# Fitting a nanobody to a Rieske domain

How does a binder grip a surface that mixes greasy side chains with polar groups? Covering the hydrophobic parts can pay, but any polar group buried along the way needs a partner to replace the water it loses. That is the problem at this site on a Rieske domain-containing protein from Marinilabiliales.

Target sequence: MKLNRRKFIKRTLIALATVEAFFLLRGSVNKVDTSSGTTELFNAGKATAFDKNKLYPFLTGQFFLKRFEDGGFLAMSFKCTHLGCVVNTNSKTGGFNCPCHASQFNKFGEVLSAPATRPLDYFPITIEKGELLIDTRKPIRRSSFNKSQLTYL

Starting nanobody: EVQLLESGGGLVQAGDSLRLSCAASGRTSSIYTMGWFRQAPGKEREFVAAILLLVGFTYYADSVKGRFTISRDNAKNTVYLQMNSLKPEDTAIYYCAAGVGGPDFVPSKPEDYNYWGQGTQVTVSS

The two are predicted to dock like this:
Amino acid sequence: MKLNRRKFIKRTLIALATVEAFFLLRGSVNKVDTSSGTTELFNAGKATAFDKNKLYPFLTGQFFLKRFEDGGFLAMSFKCTHLGCVVNTNSKTGGFNCPCHASQFNKFGEVLSAPATRPLDYFPITIEKGELLIDTRKPIRRSSFNKSQLTYL
Amino acid sequence: EVQLLESGGGLVQAGDSLRLSCAASGRTSSIYTMGWFRQAPGKEREFVAAILLLVGFTYYADSVKGRFTISRDNAKNTVYLQMNSLKPEDTAIYYCAAGVGGPDFVPSKPEDYNYWGQGTQVTVSS
Repeated sequence: MKLNRRKFIKRTLIALATVEAFFLLRGSVNKVDTSSGTTELFNAGKATAFDKNKLYPFLTGQFFLKRFEDGGFLAMSFKCTHLGCVVNTNSKTGGFNCPCHASQFNKFGEVLSAPATRPLDYFPITIEKGELLIDTRKPIRRSSFNKSQLTYL
Repeated sequence: EVQLLESGGGLVQAGDSLRLSCAASGRTSSIYTMGWFRQAPGKEREFVAAILLLVGFTYYADSVKGRFTISRDNAKNTVYLQMNSLKPEDTAIYYCAAGVGGPDFVPSKPEDYNYWGQGTQVTVSS
């Protein structure tokens, strides 16, 4: 079984809860800092559900999760770093192609061809009780891939 | 609601190629995935291939990897199944399916799909 419906429903409910919390804080009006009180991380589910060397698209979170051969996880934004178009996956190379201006990226999100000039951003991952939590509001810009960007169990 | 129309089925010999098409119409903006299933006589409907429309991510049943390719034309709301090196065991009714409001992964079970075509017969003679 791929990710089951229960995990999907939980992720959807978490996203909706963030929206509801924002509206509740807005109802208090005037003095509320809505950005600080309702941090909802994207819950991708149990880390053990993900096979090594496989790519997992999370369309609602706007990222690809990759578990590499050494077991490290990377959550890559699917937005091309040239002008923000959604990249397509390339199943033959494990990389990505931007359909807007033909930028190409390798399996680590690094640029293989212009016009993009930097890798795909990645998101911080934290692990709590064996579940991967991705902060999709905090894209991290980088100049290259390195292993410090991976999250391990 | 969404309507799916398959085309391209037929009778071919083993080793031949065939290309199926599936055009989606109606409320297509909510479709996140489209895929193909097949059903041989006396068997349950089995997954063949699927594509996530936004990112072009593809997934294949093991029995067809390397021989079949799913692709899409988002402007036409159409997906294609290019079937190469056909075998008699590929004989089945092929159904197009579409999923809406979807999961974050490629669904491979029939219950993950909301809309179905009427099917197109593919027969591969030896």

Structures and outcomes here are model predictions, and experiments might disagree. Numbering runs sequentially along each chain, without an antibody scheme. Each variant mutates the incumbent, the best nanobody so far, and is compared with it.

## CDR2 and CDR3 around the target's Leu59

Problem: What does L52F/G99D/F105G do? Binder Leu52 rests on target Pro57 and Leu59, Phe105 grazes that proline, and Gly99 has no steady contact.

Solution: The variant is far less likely to bind, by the model. It cannot be placed reliably, so no contacts explain the result.

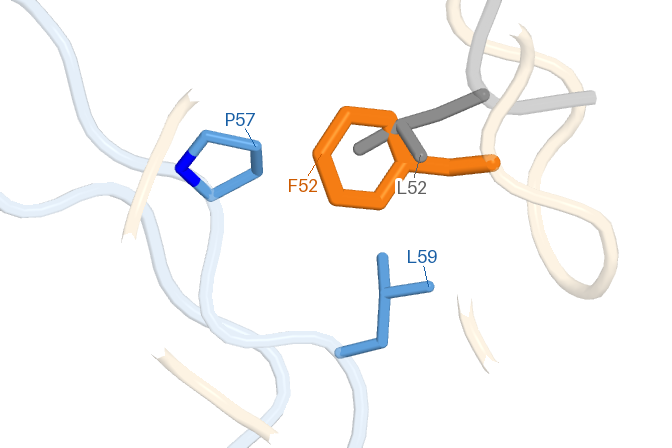
L52F beside target Pro57 and Leu59, with the old side chain gray, the new one orange and target residues blue. Only one of the repeated predictions is pictured each time, with dashes for its possible hydrogen bonds; the text counts only contacts that most of the models share.

Problem: How does G56S/G102L/F105G fare? Binder Gly56 brushes target Asn88 and Thr89, Gly102 has no lasting contact, and Phe105 grazes target Pro57.

Solution: It is predicted to improve binding and becomes the incumbent. In a shifted pose, Ser56 meets target Asn88 and hydrogen-bonds through its backbone to Thr89, while Leu102 covers target Leu59 and Thr60. Gly105 has no steady partner. The added contact plausibly outweighs losses elsewhere, including binder Arg72's bond to target Asn88, though no mutation is isolated.

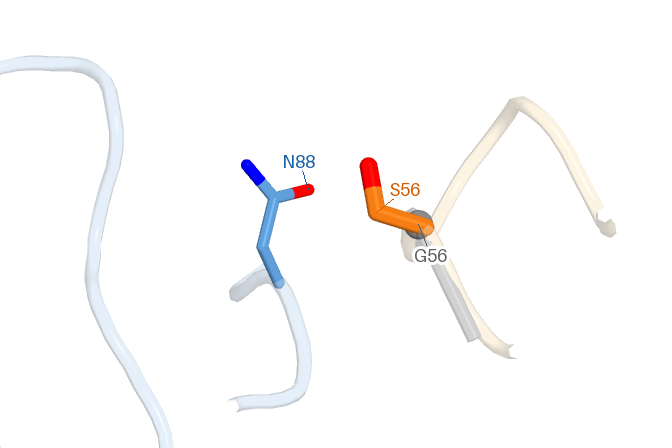
G56S beside target Asn88.

Problem: What about L52Q/L54F/S56T? Binder Leu52 touches target Pro57 and Leu59, Leu54 touches target Phe78 and Val86, and Ser56 engages target Asn88 and Thr89.

Solution: Binding is predicted to diminish sharply, and no reliable pose emerges. A polar amide against hydrophobic surface, or crowding by the larger residues, could be responsible.

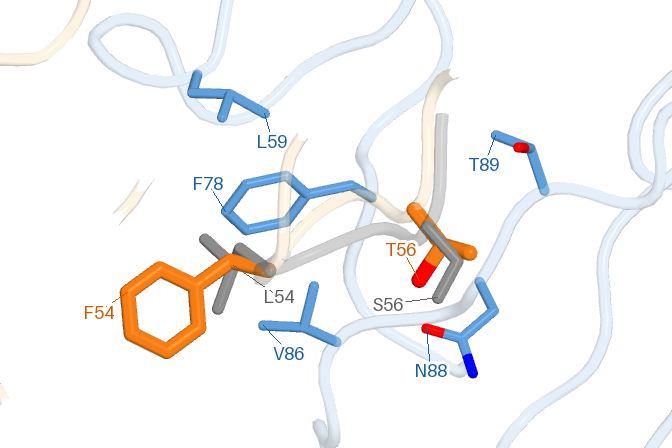
L54F and S56T laid onto the earlier pose, with target Leu59, Phe78, Val86, Asn88 and Thr89.

Problem: Does L102F matter, where the binder's leucine covers target Leu59 and Thr60?

Solution: The score is essentially unchanged, and leucine stays. Phe102 reaches the same partners in a shifted pose, suggesting the ring adds little useful burial.

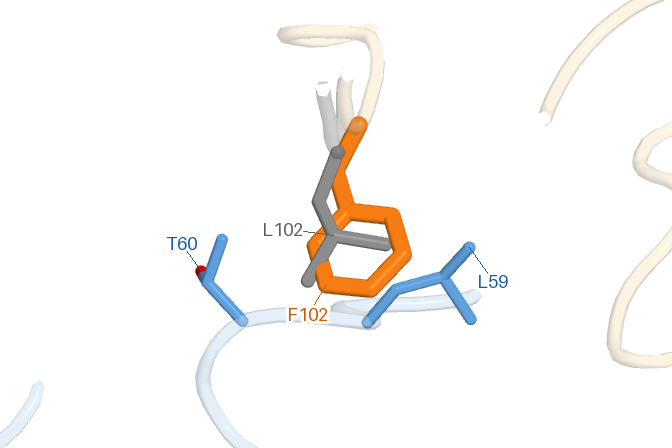
L102F with target Leu59 and Thr60.

Problem: What follows from V55I/D104P? Binder Val55 touches target Leu59 and Phe64 and pairs backbones with Thr89. Asp104 hydrogen-bonds to target Thr60.

Solution: The pair is computed to be strongly unfavorable. Ile55 additionally reaches target Pro57 and Phe78, but Pro104 has no steady contact. Proline lacks both the carboxylate and a backbone NH, a plausible cost, though either mutation could contribute.

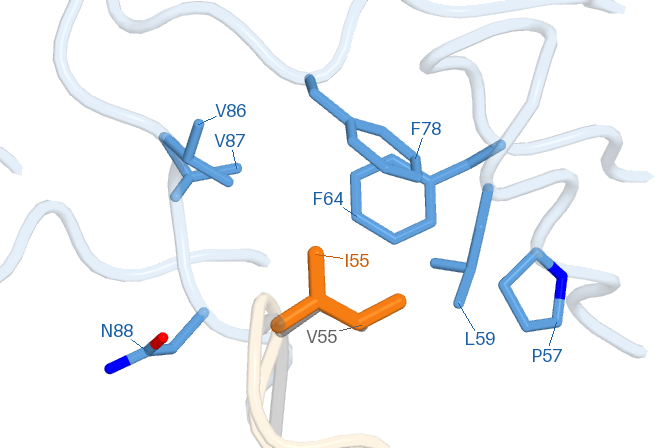
V55I among target Pro57, Leu59, Phe64, Phe78, Val86, Val87 and Asn88.

Problem: And L54P/L102I? Binder Leu54 lies against target Phe78 and Val86, and Leu102 against target Leu59 and Thr60.

Solution: Predicted binding holds about level, so the incumbent remains. Ile102 keeps the same partners, Pro54 moves to target Leu59, and binder Tyr32 and Val55 pick up target Leu59 and Phe78, respectively. The hydrophobic contacts seem to be redistributed without net gain.

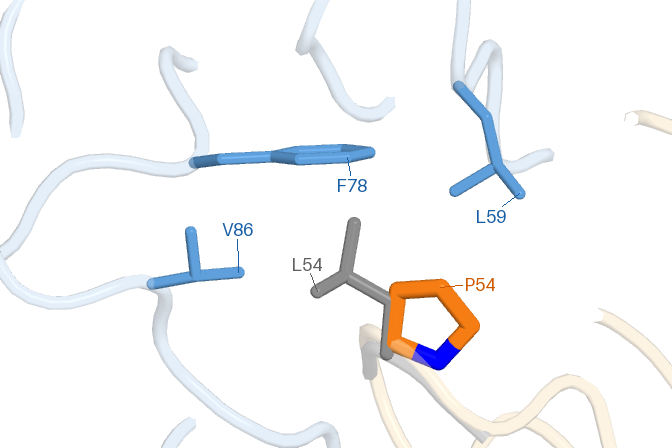
L54P with target Leu59, Phe78 and Val86.

Problem: What does G99D do alone, at a binder position with no steady target contact?

Solution: It is superior by the score and is carried forward. Asp99 has no steady contact either, but binder Pro103 now pairs backbones with target Leu59, Leu54 reaches that leucine, and Asp104 meets target Phe58. Replacing flexible glycine may settle CDR3 into a better shape.

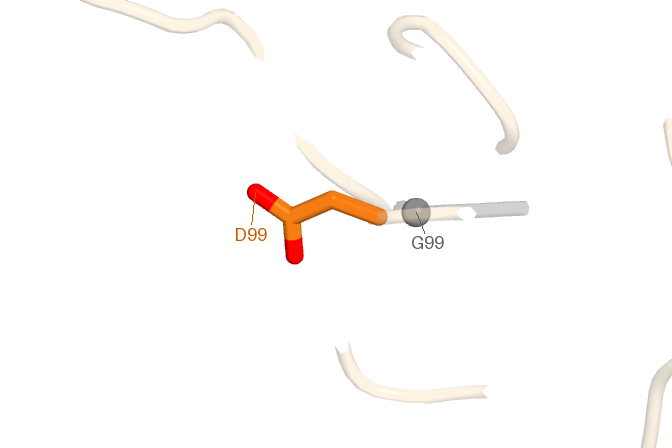
G99D, with no target residue close enough to draw.

## The hydrophobic patch and its neighboring backbone

Problem: How does V55L/P103Y/D104S compare? Binder Val55 touches target Leu59, Phe64 and Thr89, and Pro103 pairs with target Leu59. Asp104 lies against target Phe58 and hydrogen-bonds to Thr60's side chain and the Leu59–Thr60 backbone.

Solution: It is far inferior by the score, with no dependable pose. Losing proline's rigidity and aspartate's bonds may unsettle CDR3, but Leu55 could also be to blame.

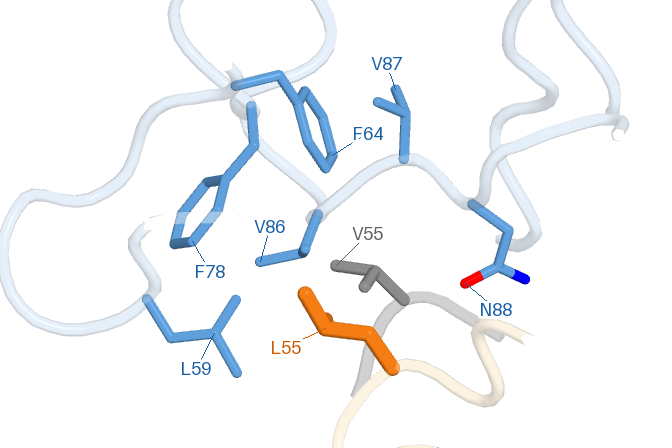
V55L among target Leu59, Phe64, Phe78, Val86, Val87 and Asn88.

Problem: What does V55I do by itself? The binder's valine nestles against target Leu59 and Phe64, its backbone paired with Thr89.

Solution: It is predicted to impair binding. Ile55 keeps those partners and adds target Pro57, but the pose shifts and binder Leu54 loses target Phe78. The extra carbon probably nudges CDR2 out of a snug fit.

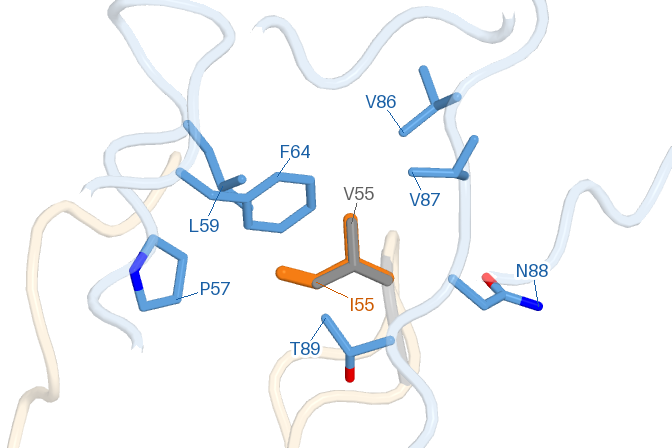
V55I, with the old binder laid onto the new pose, near target Pro57, Leu59, Phe64 and Val86 through Thr89.

Problem: And V55K, replacing the same valine against target Leu59 and Phe64?

Solution: The variant is much less likely to bind, by the model, which finds no convincing placement. Burying a long, charged side chain among hydrophobic ones is the likely cost.

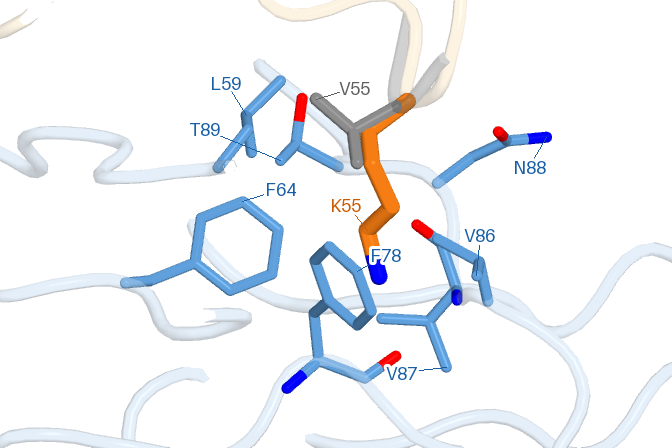
V55K laid onto the earlier pose, with target Leu59, Phe64, Phe78 and Val86 through Thr89.

Problem: What happens with F57L/L102A/D104L? Binder Phe57 spans target Leu55, Pro57 and Thr89, Leu102 touches target Thr60, and Asp104 bonds to target Leu59 and Thr60.

Solution: The combination is computed to be highly unfavorable, and its pose is uncertain. Two side chains shrink and leucine cannot replace aspartate's hydrogen bonds, so several losses may add up.

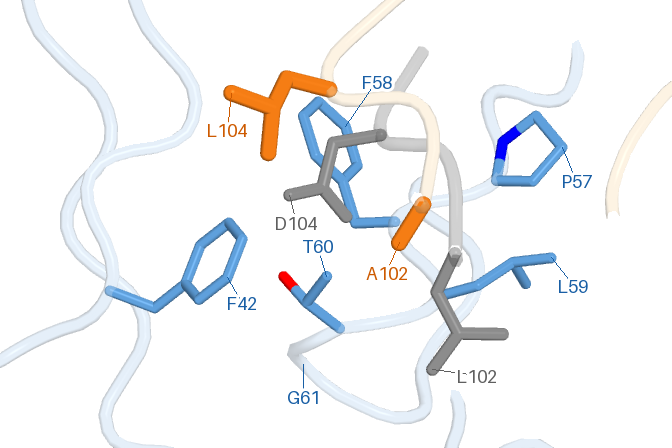
D104L and L102A laid onto the earlier pose, with target Phe42 and Pro57 through Gly61.

Problem: How about S56G/L102A/G105F? Binder Ser56 bonds to target Asn88 and Thr89, Leu102 touches target Thr60, and Gly105 pairs backbones with target Pro57.

Solution: Predicted binding drops steeply. Gly56 keeps only the Thr89 bond, while Ala102 and Phe105 merely skim their partners. The pose shifts, restoring some starting contacts, but binder Pro103 and Asp104 lose their bonds to target Leu59's backbone. CDR3 apparently no longer lies snugly along the strand.

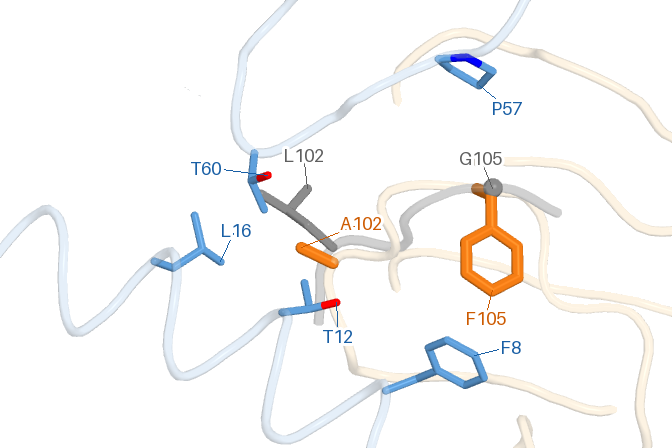
L102A and G105F, with the old binder laid onto the new pose, near target Phe8, Thr12, Leu16, Pro57 and Thr60.

## Around the target's Pro57 and N-terminal helix

Problem: Does L52I make a difference, where the binder's leucine touches target Pro57?

Solution: It is computed to be roughly neutral and is not kept. Ile52 holds the same contact, as might be expected of an isomer, although binder Leu54 loses target Phe78.

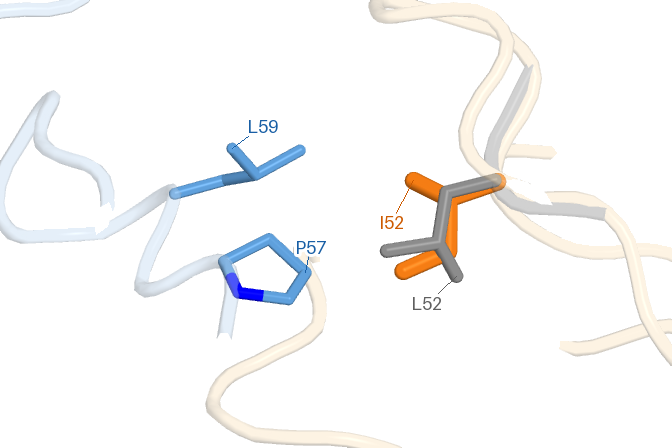
L52I, with the old binder laid onto the new pose, beside target Pro57 and Leu59.

Problem: What comes of L52F/V106Y? Binder Leu52 rests on target Pro57, which Val106 only brushes.

Solution: The pair is predicted to boost binding and becomes the incumbent. In a shifted pose, Phe52 covers target Pro57 and Leu59. Tyr106 lies against target Lys54 and Tyr56 and hydrogen-bonds to Leu55's backbone. Both rings probably extend the interface, though their shares are unknown. All the mutations of the first variant are now present, so their effect seems to depend on context.

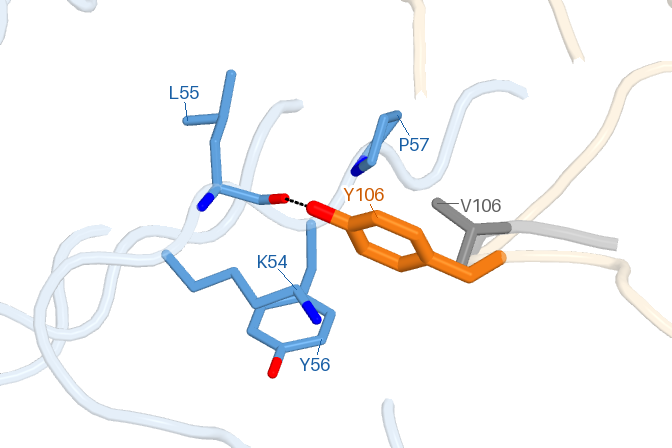
V106Y, with the old binder laid onto the new pose, beside target Lys54, Leu55, Tyr56 and Pro57.

Problem: How does L102Q/Y106M fare? Binder Leu102 covers target Leu59 and Thr60, and Tyr106 engages target Lys54, Leu55 and Tyr56.

Solution: It is markedly inferior by the score. Gln102 keeps target Thr60 and gains a backbone bond to Arg6 but leaves Leu59, while Met106 retains only target Tyr56. The pose shifts and binder Pro103 loses its backbone pairing. Less hydrophobic cover and the missing tyrosine hydroxyl may both matter.

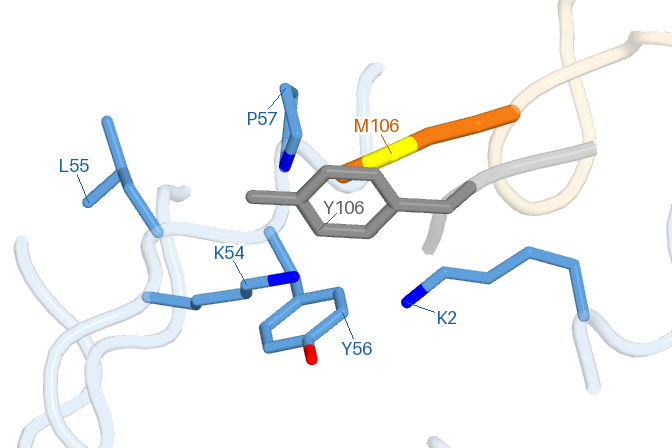
Y106M with target Lys2, Lys54, Leu55, Tyr56 and Pro57.

Problem: What does D112I/Y113K do? Binder Asp112 grazes target Arg6 and Lys7, and Tyr113 has no steady contact.

Solution: It is predicted to impair binding severely, leaving no trustworthy pose. Such sparse contacts explain little, though a more positive loop might repel the basic helix or fold differently.

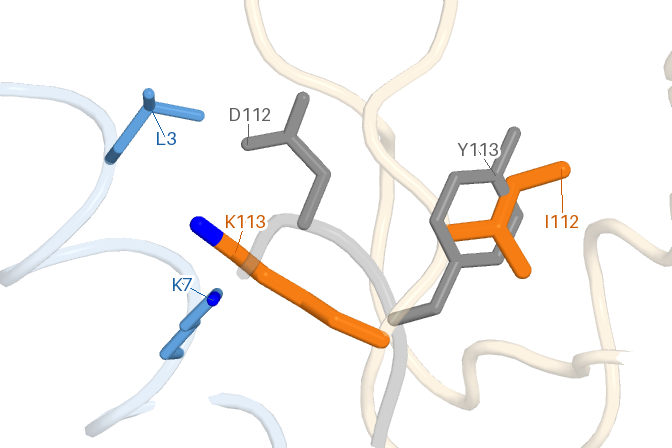
D112I and Y113K laid onto the earlier pose, with target Leu3 and Lys7.

## The whole interface

The best design carries L52F/G56S/G99D/G102L/F105G/V106Y. It is far superior to the start by the score, and its predicted interface is confident.

Final nanobody: EVQLLESGGGLVQAGDSLRLSCAASGRTSSIYTMGWFRQAPGKEREFVAAIFLLVSFTYYADSVKGRFTISRDNAKNTVYLQMNSLKPEDTAIYYCAADVGLPDGYPSKPEDYNYWGQGTQVTVSS

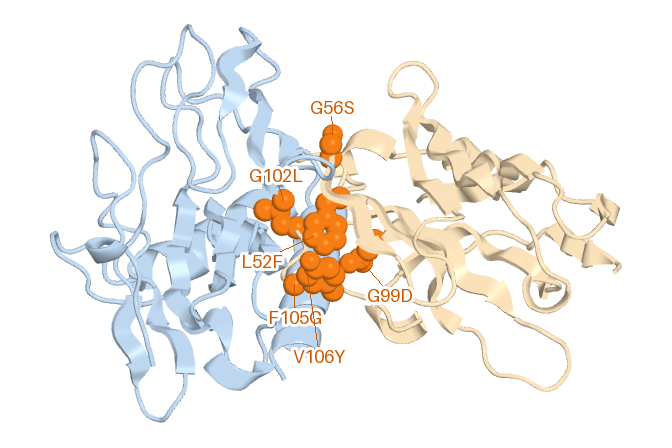
The final complex, with the target pale blue, the binder pale orange and side chains that differ from the start as orange spheres.

The predictions favor hydrophobic cover for target Pro57, Leu59, Phe64, Phe78 and Val86, supplied by binder Phe52, Leu54, Val55 and Phe57. Position 55 prefers compact valine, its backbone paired with target Thr89, next to a small Ser56 against target Asn88.

In CDR3, they favor a sizeable hydrophobic residue at 102, where leucine, isoleucine and phenylalanine appear comparable. Binder Pro103 and Gly105 pair backbones with target Leu59 and Pro57, Asp104 bonds to target Leu59 and Thr60, and Tyr106 reaches target Lys54 through Tyr56. Binder Asp99 forms a salt bridge with target Arg6 in the final model.

The clearest things to avoid are extra bulk or positive charge at binder position 55. Replacing Asp104, putting a small or polar residue at 102, and making CDR3 more positive also accompany poorer predictions, though only in combination with other mutations.